# Side-chain replacements in a minibinder against EspG

The target is the ESX secretion-associated protein EspG from Actinomycetes.

Target sequence: MTSPELRFRLPGRWYSVDLAGGDATAASVRRIAKDAVGVADDRAPERARVRRQLEEAVAAGAQGDVRAIMFATEIAAGTPLPVTLLVFEPADLRMSPAIGTAPQTVLKVMAEGLKQLDPAAHASMVEVRGPAGPALRTHRVEPVQDGSEADGTLRLVADYWIPVPGTKQMLMVRLSTPLGELENMMCALFDEFVAASYFRAEHPPSLRDELFAARS

Starting binder sequence: ARELLREALAIYAEHLRAASADETPEERRERIARYRRRLREVGERFAALGDSDKNPEEIMRELRELQRQ

All structures and changes in binding described here are computational predictions, and none has been checked by experiment.

## Helices 1 and 2 and the start of helix 3

The first variant is A8W/P56K. In the starting binder, which is the initial parent, Ala8 grazes the target's Leu182 and Met185, and Pro56 rests on the target's Ala188 and Glu192. Predicted affinity is much lower, and the binder cannot be placed reliably. Tryptophan may be too bulky here, but either replacement could be responsible.

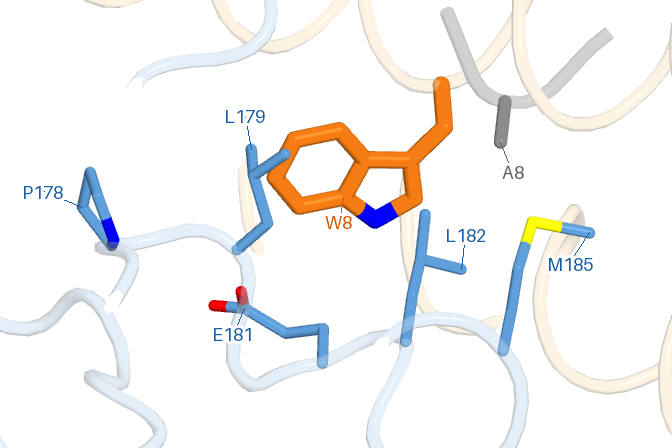
A8W beside target Leu179, Leu182 and Met185, with the old side chain in gray, the new one in orange and target residues in blue. Dashes in these pictures mark polar contacts in a single prediction; the text counts only contacts that most of the models share.

L5I changes a helix 1 leucine that contacts the target's Met185. Predicted affinity is about the same, so the parent stays. Isoleucine reaches the same methionine, suggesting that either aliphatic shape serves.

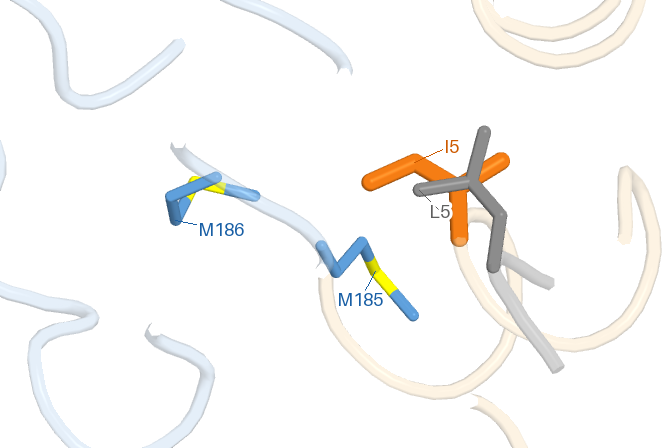
L5I next to target Met185 and Met186.

On helix 2, L39F replaces a leucine nestled against the target's Leu179, Glu181 and Leu182. The result is a far lower predicted affinity, with no dependable model of the complex. A rigid aromatic ring probably fits this space poorly.

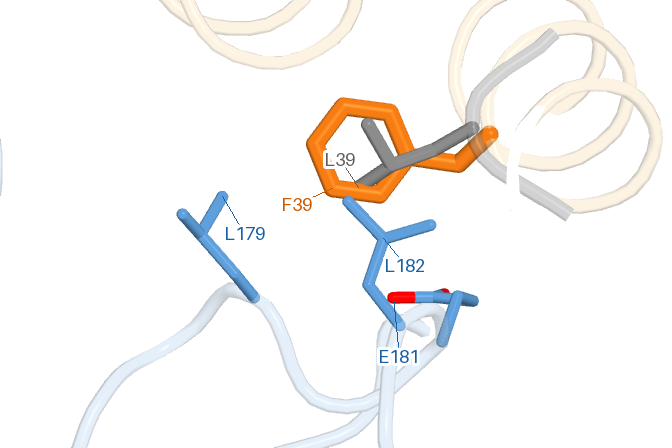
L39F with target Leu179, Glu181 and Leu182.

L39M puts methionine in place of that same leucine. This leaves predicted affinity essentially unchanged, and leucine is retained. Methionine keeps the same target neighbors, so the trouble with phenylalanine is likely one of size or shape, which a flexible chain avoids.

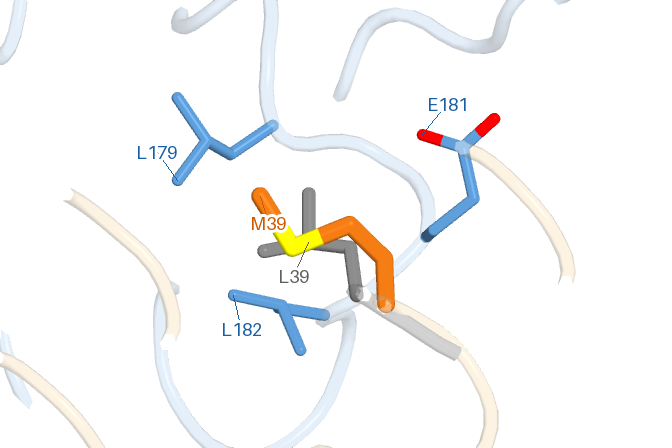
L39M among target Leu179, Glu181 and Leu182.

Y35E/R36E alters adjacent helix 2 residues. The binder's Tyr35 lies against target Thr153, while its Arg36 hydrogen-bonds to the backbone of target Gly152 and forms a salt bridge with target Glu181. Predicted affinity is lower, and the binding geometry is uncertain. Swapping a salt bridge for like charges is a plausible cause, though losing the tyrosine may matter too.

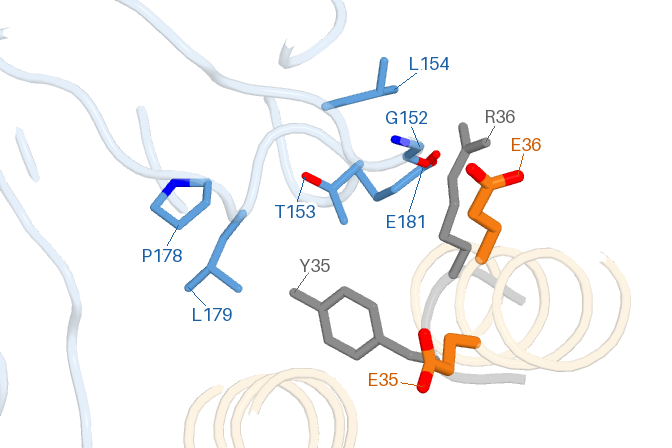
Y35E/R36E near target Gly152, Thr153 and Glu181.

G43W adds a side chain where the binder's glycine only brushes target Leu182. The variant has a lower predicted affinity and no trustworthy bound structure. The space beside this glycine may be too small for an indole ring.

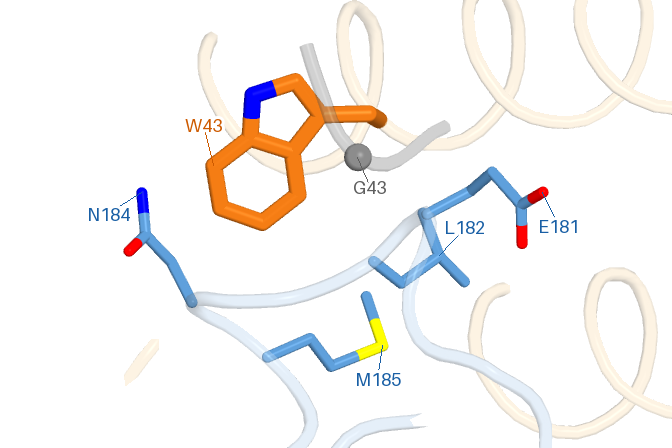
G43W with target Glu181, Leu182, Asn184 and Met185.

## The end of helix 3 and the target's Gly12 loop

Q67D replaces a glutamine that touches the target's Gly12 and Ala76 and hydrogen-bonds to the Gly12 backbone. Predicted affinity is higher, and this variant becomes the parent. Aspartate keeps the hydrogen bond and sits against target Pro11 and Gly12. The shorter polar side chain may fit the loop more closely, although the contacts differ little.

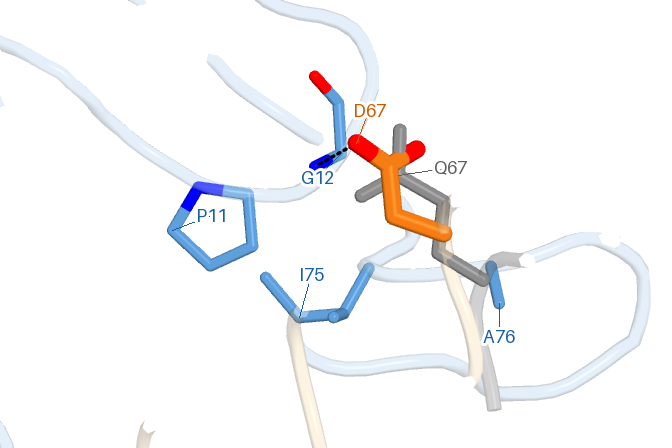
Q67D beside target Pro11, Gly12, Ile75 and Ala76.

D67L exchanges that hydrogen-bonded aspartate for a nonpolar residue of similar shape. Against the new parent, predicted affinity is much lower. Leucine contacts the target's Pro11, Ile75 and Ala76, but the bond to Gly12 is gone. Distant contacts shift too, with binder Ala13 leaving target Pro80. Hydrophobic packing apparently cannot stand in for the polar anchor.

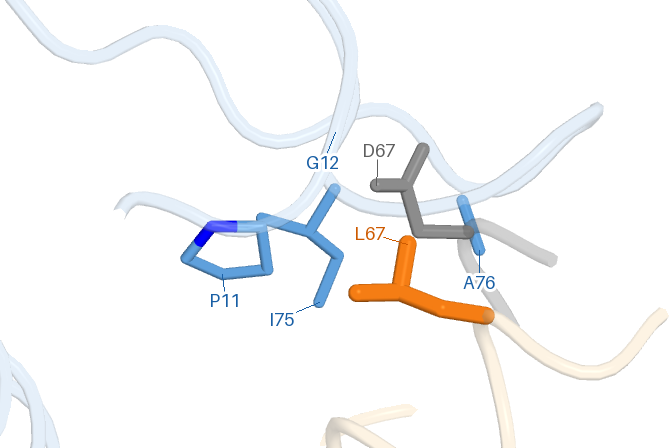
D67L with target Pro11, Gly12, Ile75 and Ala76.

Y12L/D67L pairs the same replacement with one on helix 1, where the binder's Tyr12 lies across target Pro80, Pro82, Pro178 and Leu179. Predicted affinity is again far lower than the parent's, and now no clear binding mode emerges. Aromatic rings often stack well on prolines, but D67L is damaging alone, so the cost of losing the tyrosine is unknown.

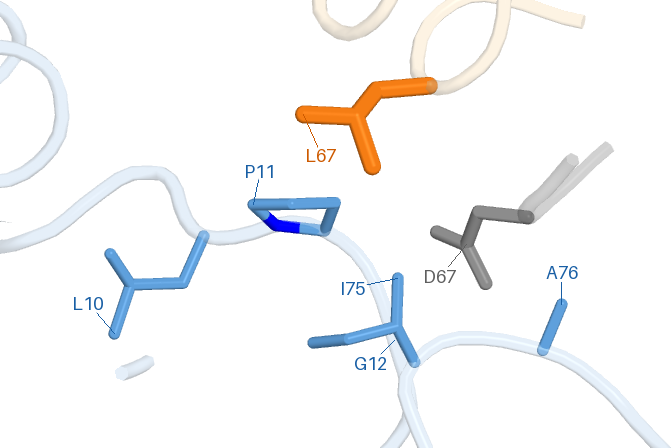
D67L from Y12L/D67L, overlaid on the parent's pose near target Pro11, Gly12, Ile75 and Ala76.

## The target helix around Ala188 and the surrounding loops

In F46R/A47V, the binder gives up a phenylalanine resting on target Asn184 and Met185 and an alanine that just reaches Asn184. Much lower predicted affinity follows, and the complex cannot be modelled with confidence. A charge in place of a ring that covers methionine is the likelier problem, but the valine is not tested separately.

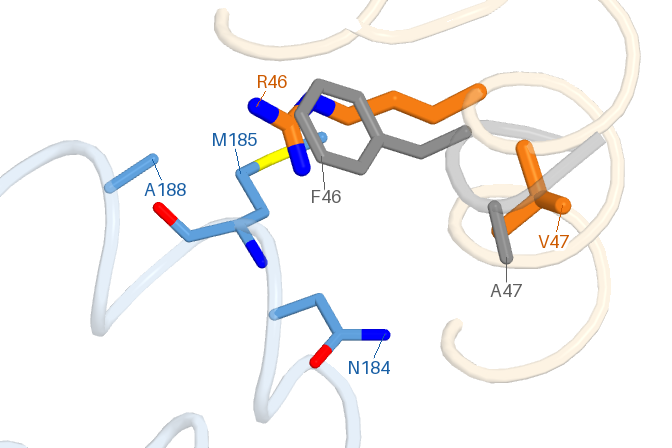
F46R/A47V facing target Asn184, Met185 and Ala188.

L9V/P56G shrinks two binder residues: Leu9, which contacts target Thr79 and Leu81, and Pro56, which contacts target Ala188 and Glu192. Predicted affinity is much higher, and both replacements join Asp67 in the parent. Val9 meets target Thr79 and Pro80, while Gly56 makes only glancing contact with proline's former partners. Elsewhere, binder Phe46 gains target Ala188 and binder Leu16 gains target Arg49, as binder Tyr12 and Ala13 leave target Pro80. Removing the proline ring may let the helices settle differently, though the two replacements cannot be told apart here.

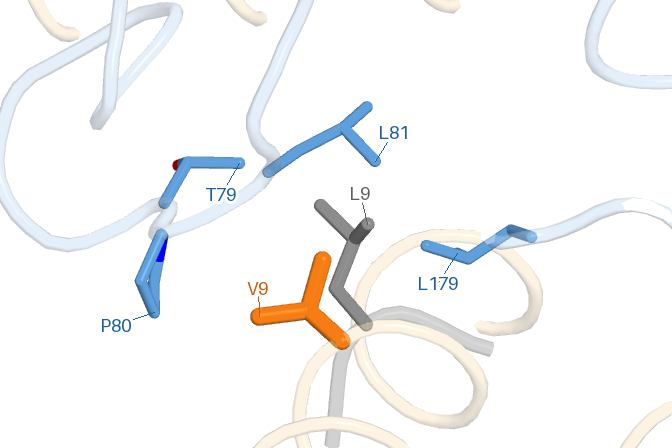
L9V near target Thr79, Pro80, Leu81 and Leu179.

R28I/S52D/D67A spans helices 2 and 3. The binder's Arg28 hydrogen-bonds to the target backbone at Ser148 and Asp151, its Ser52 skims target Ala188, and its Asp67 bonds to target Gly12. For this combination, predicted affinity is far lower. Neither Ile28 nor Asp52 holds a consistent contact, and Ala67 scarcely reaches the target. The lost backbone hydrogen bonds are a reasonable explanation, without singling out one position.

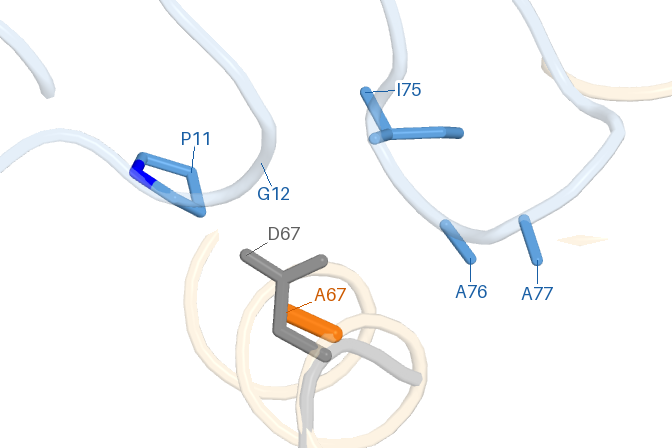
D67A beside target Pro11, Gly12, Ile75 and Ala76.

## Helix 3 between the target's Pro11 and Glu192

V9L/E57R/R64Y returns leucine to position 9, where valine touches target Thr79 and Pro80, and changes two charged residues. The binder's Glu57 sits against the like-charged target Glu192, and its Arg64 hydrogen-bonds to the backbone of target Arg9. Predicted affinity is higher, and all three replacements are carried forward.

Arg57 still contacts target Glu192, though no salt bridge is seen. Tyr64 keeps the backbone bond and adds packing against target Pro11, while Leu9 touches target Thr79. Relief of charge repulsion and a ring against proline could both contribute. Since opposite replacements at position 9 each appear in an improved variant, neither residue is clearly preferred there.

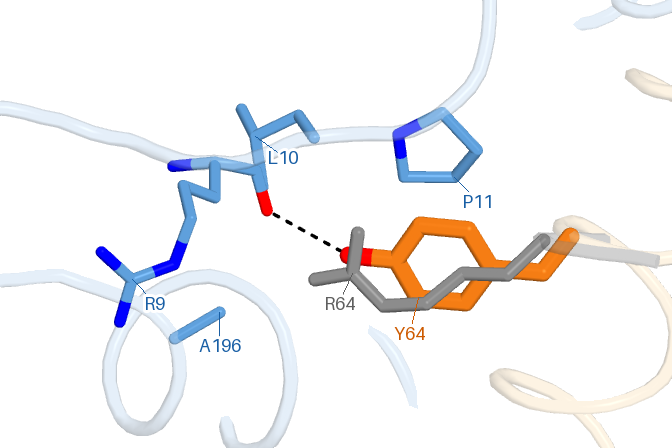
R64Y with target Arg9, Leu10, Pro11 and Ala196.

L63Y changes a binder leucine surrounded by the target's Pro11, Ile75, Leu81, Leu189 and Phe193. Predicted affinity comes out lower. Tyrosine lies against target Ile75, Ala76 and Thr79 and hydrogen-bonds to Thr79. It seems unable to occupy leucine's hydrophobic pocket, and the new bond apparently does not repay the lost packing.

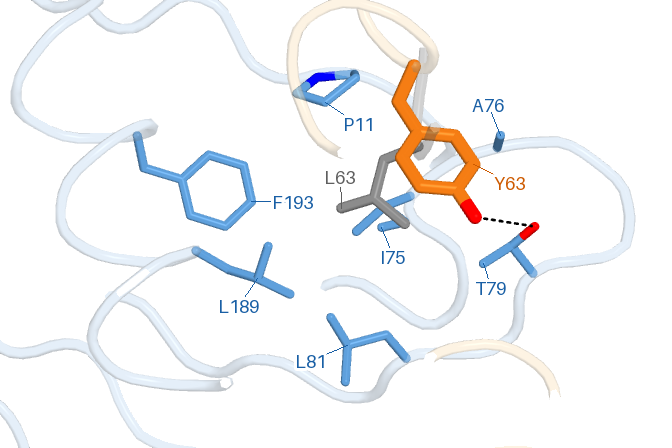
L63Y among target Pro11, Ile75, Thr79, Leu81, Leu189 and Phe193.

D67Q restores glutamine where aspartate now touches target Pro11 and Ile75 and bonds to the Gly12 backbone. There is no appreciable change in predicted affinity, and the parent keeps aspartate. Glutamine preserves the hydrogen bond but loses the packing, which suggests the bond is what matters most. The contacts do not explain why aspartate's earlier advantage is absent in this background.

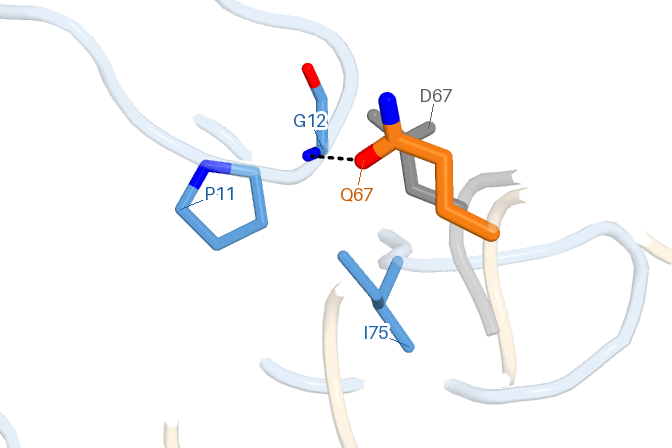
D67Q next to target Pro11, Gly12 and Ile75.

I59L moves the branch point of a binder side chain that leans on target Leu189. Predicted affinity stays about level, so isoleucine remains. Leucine reaches both Met185 and Leu189 of the target, while binder Met60 loses its contact with Leu189, perhaps an even trade.

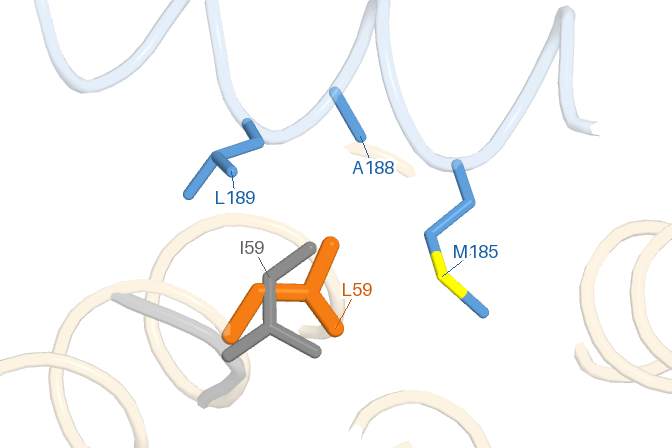
I59L facing target Met185, Ala188 and Leu189.

G56V/M60L/Y64F runs along helix 3. The binder's Gly56 lightly contacts target Ala188 and Glu192, its Met60 spans target Pro11, Leu189, Glu192 and Phe193, and its Tyr64 touches target Pro11 and bonds to the Arg9 backbone. Predicted affinity is much lower. Val56 presses against target Ala188, Leu189 and Glu192, and Leu60 no longer reaches Pro11. Phe64 contacts target Leu10 and Pro11 but lacks the hydrogen bond. Added bulk at 56, shorter reach at 60 and the missing hydroxyl at 64 are all possible causes.

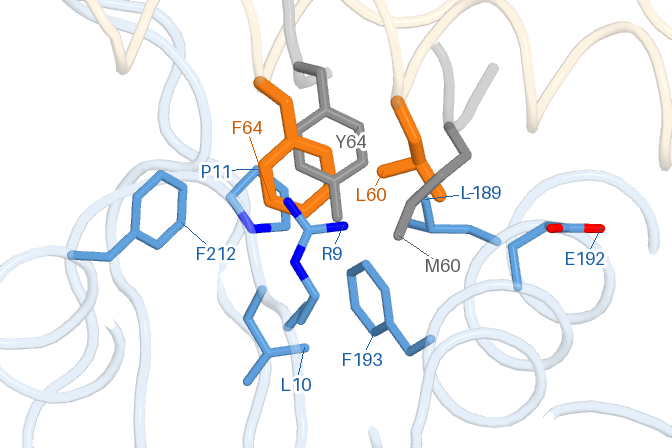
M60L and Y64F with target Arg9, Leu10, Pro11, Leu189, Glu192 and Phe193.

## The interface as a whole

The best design of the series carries P56G/E57R/R64Y/Q67D, and its predicted affinity is much higher than that of the starting binder. Its interface is modelled with confidence.

Final binder sequence: ARELLREALAIYAEHLRAASADETPEERRERIARYRRRLREVGERFAALGDSDKNGREIMRELYELDRQ

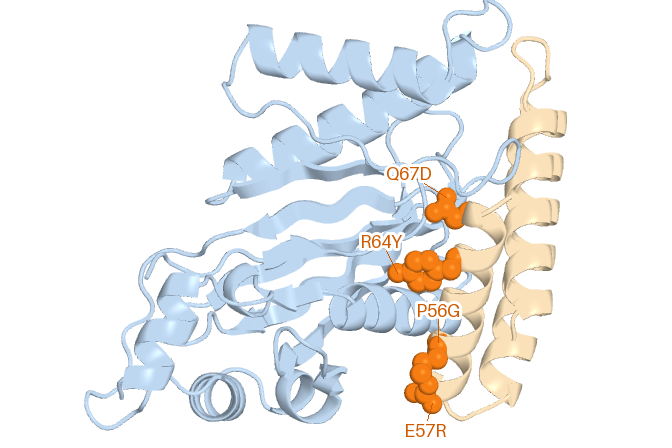
The final complex, with the target in pale blue, the binder in pale orange and side chains that differ from the start as orange spheres.

The predictions favor a hydrophobic center made of closely fitting side chains. Binder position 39 takes leucine or methionine against target Leu182, and position 63 favors leucine in the pocket formed by target Ile75, Leu189 and Phe193. The binder's Tyr12, Phe46 and Met60 extend this surface, although each is replaced only in combination. Positions 5 and 59 accept either leucine or isoleucine.

Around that center, the models favor hydrogen bonds to the target's backbone. The clearest case is aspartate or glutamine at binder position 67, bonding to target Gly12. Combined variants also support keeping the binder's Arg28, Arg36 and Tyr64, along with glycine at 56 and arginine at 57 beside target Glu192.

The replacements to avoid, by these predictions, are aromatic rings at binder positions 39, 43 and 63 and a nonpolar residue at 67. With less certainty, the same goes for bulk at 8 or 56, a charge at 46, and acidic side chains facing the target's Glu181 or Glu192.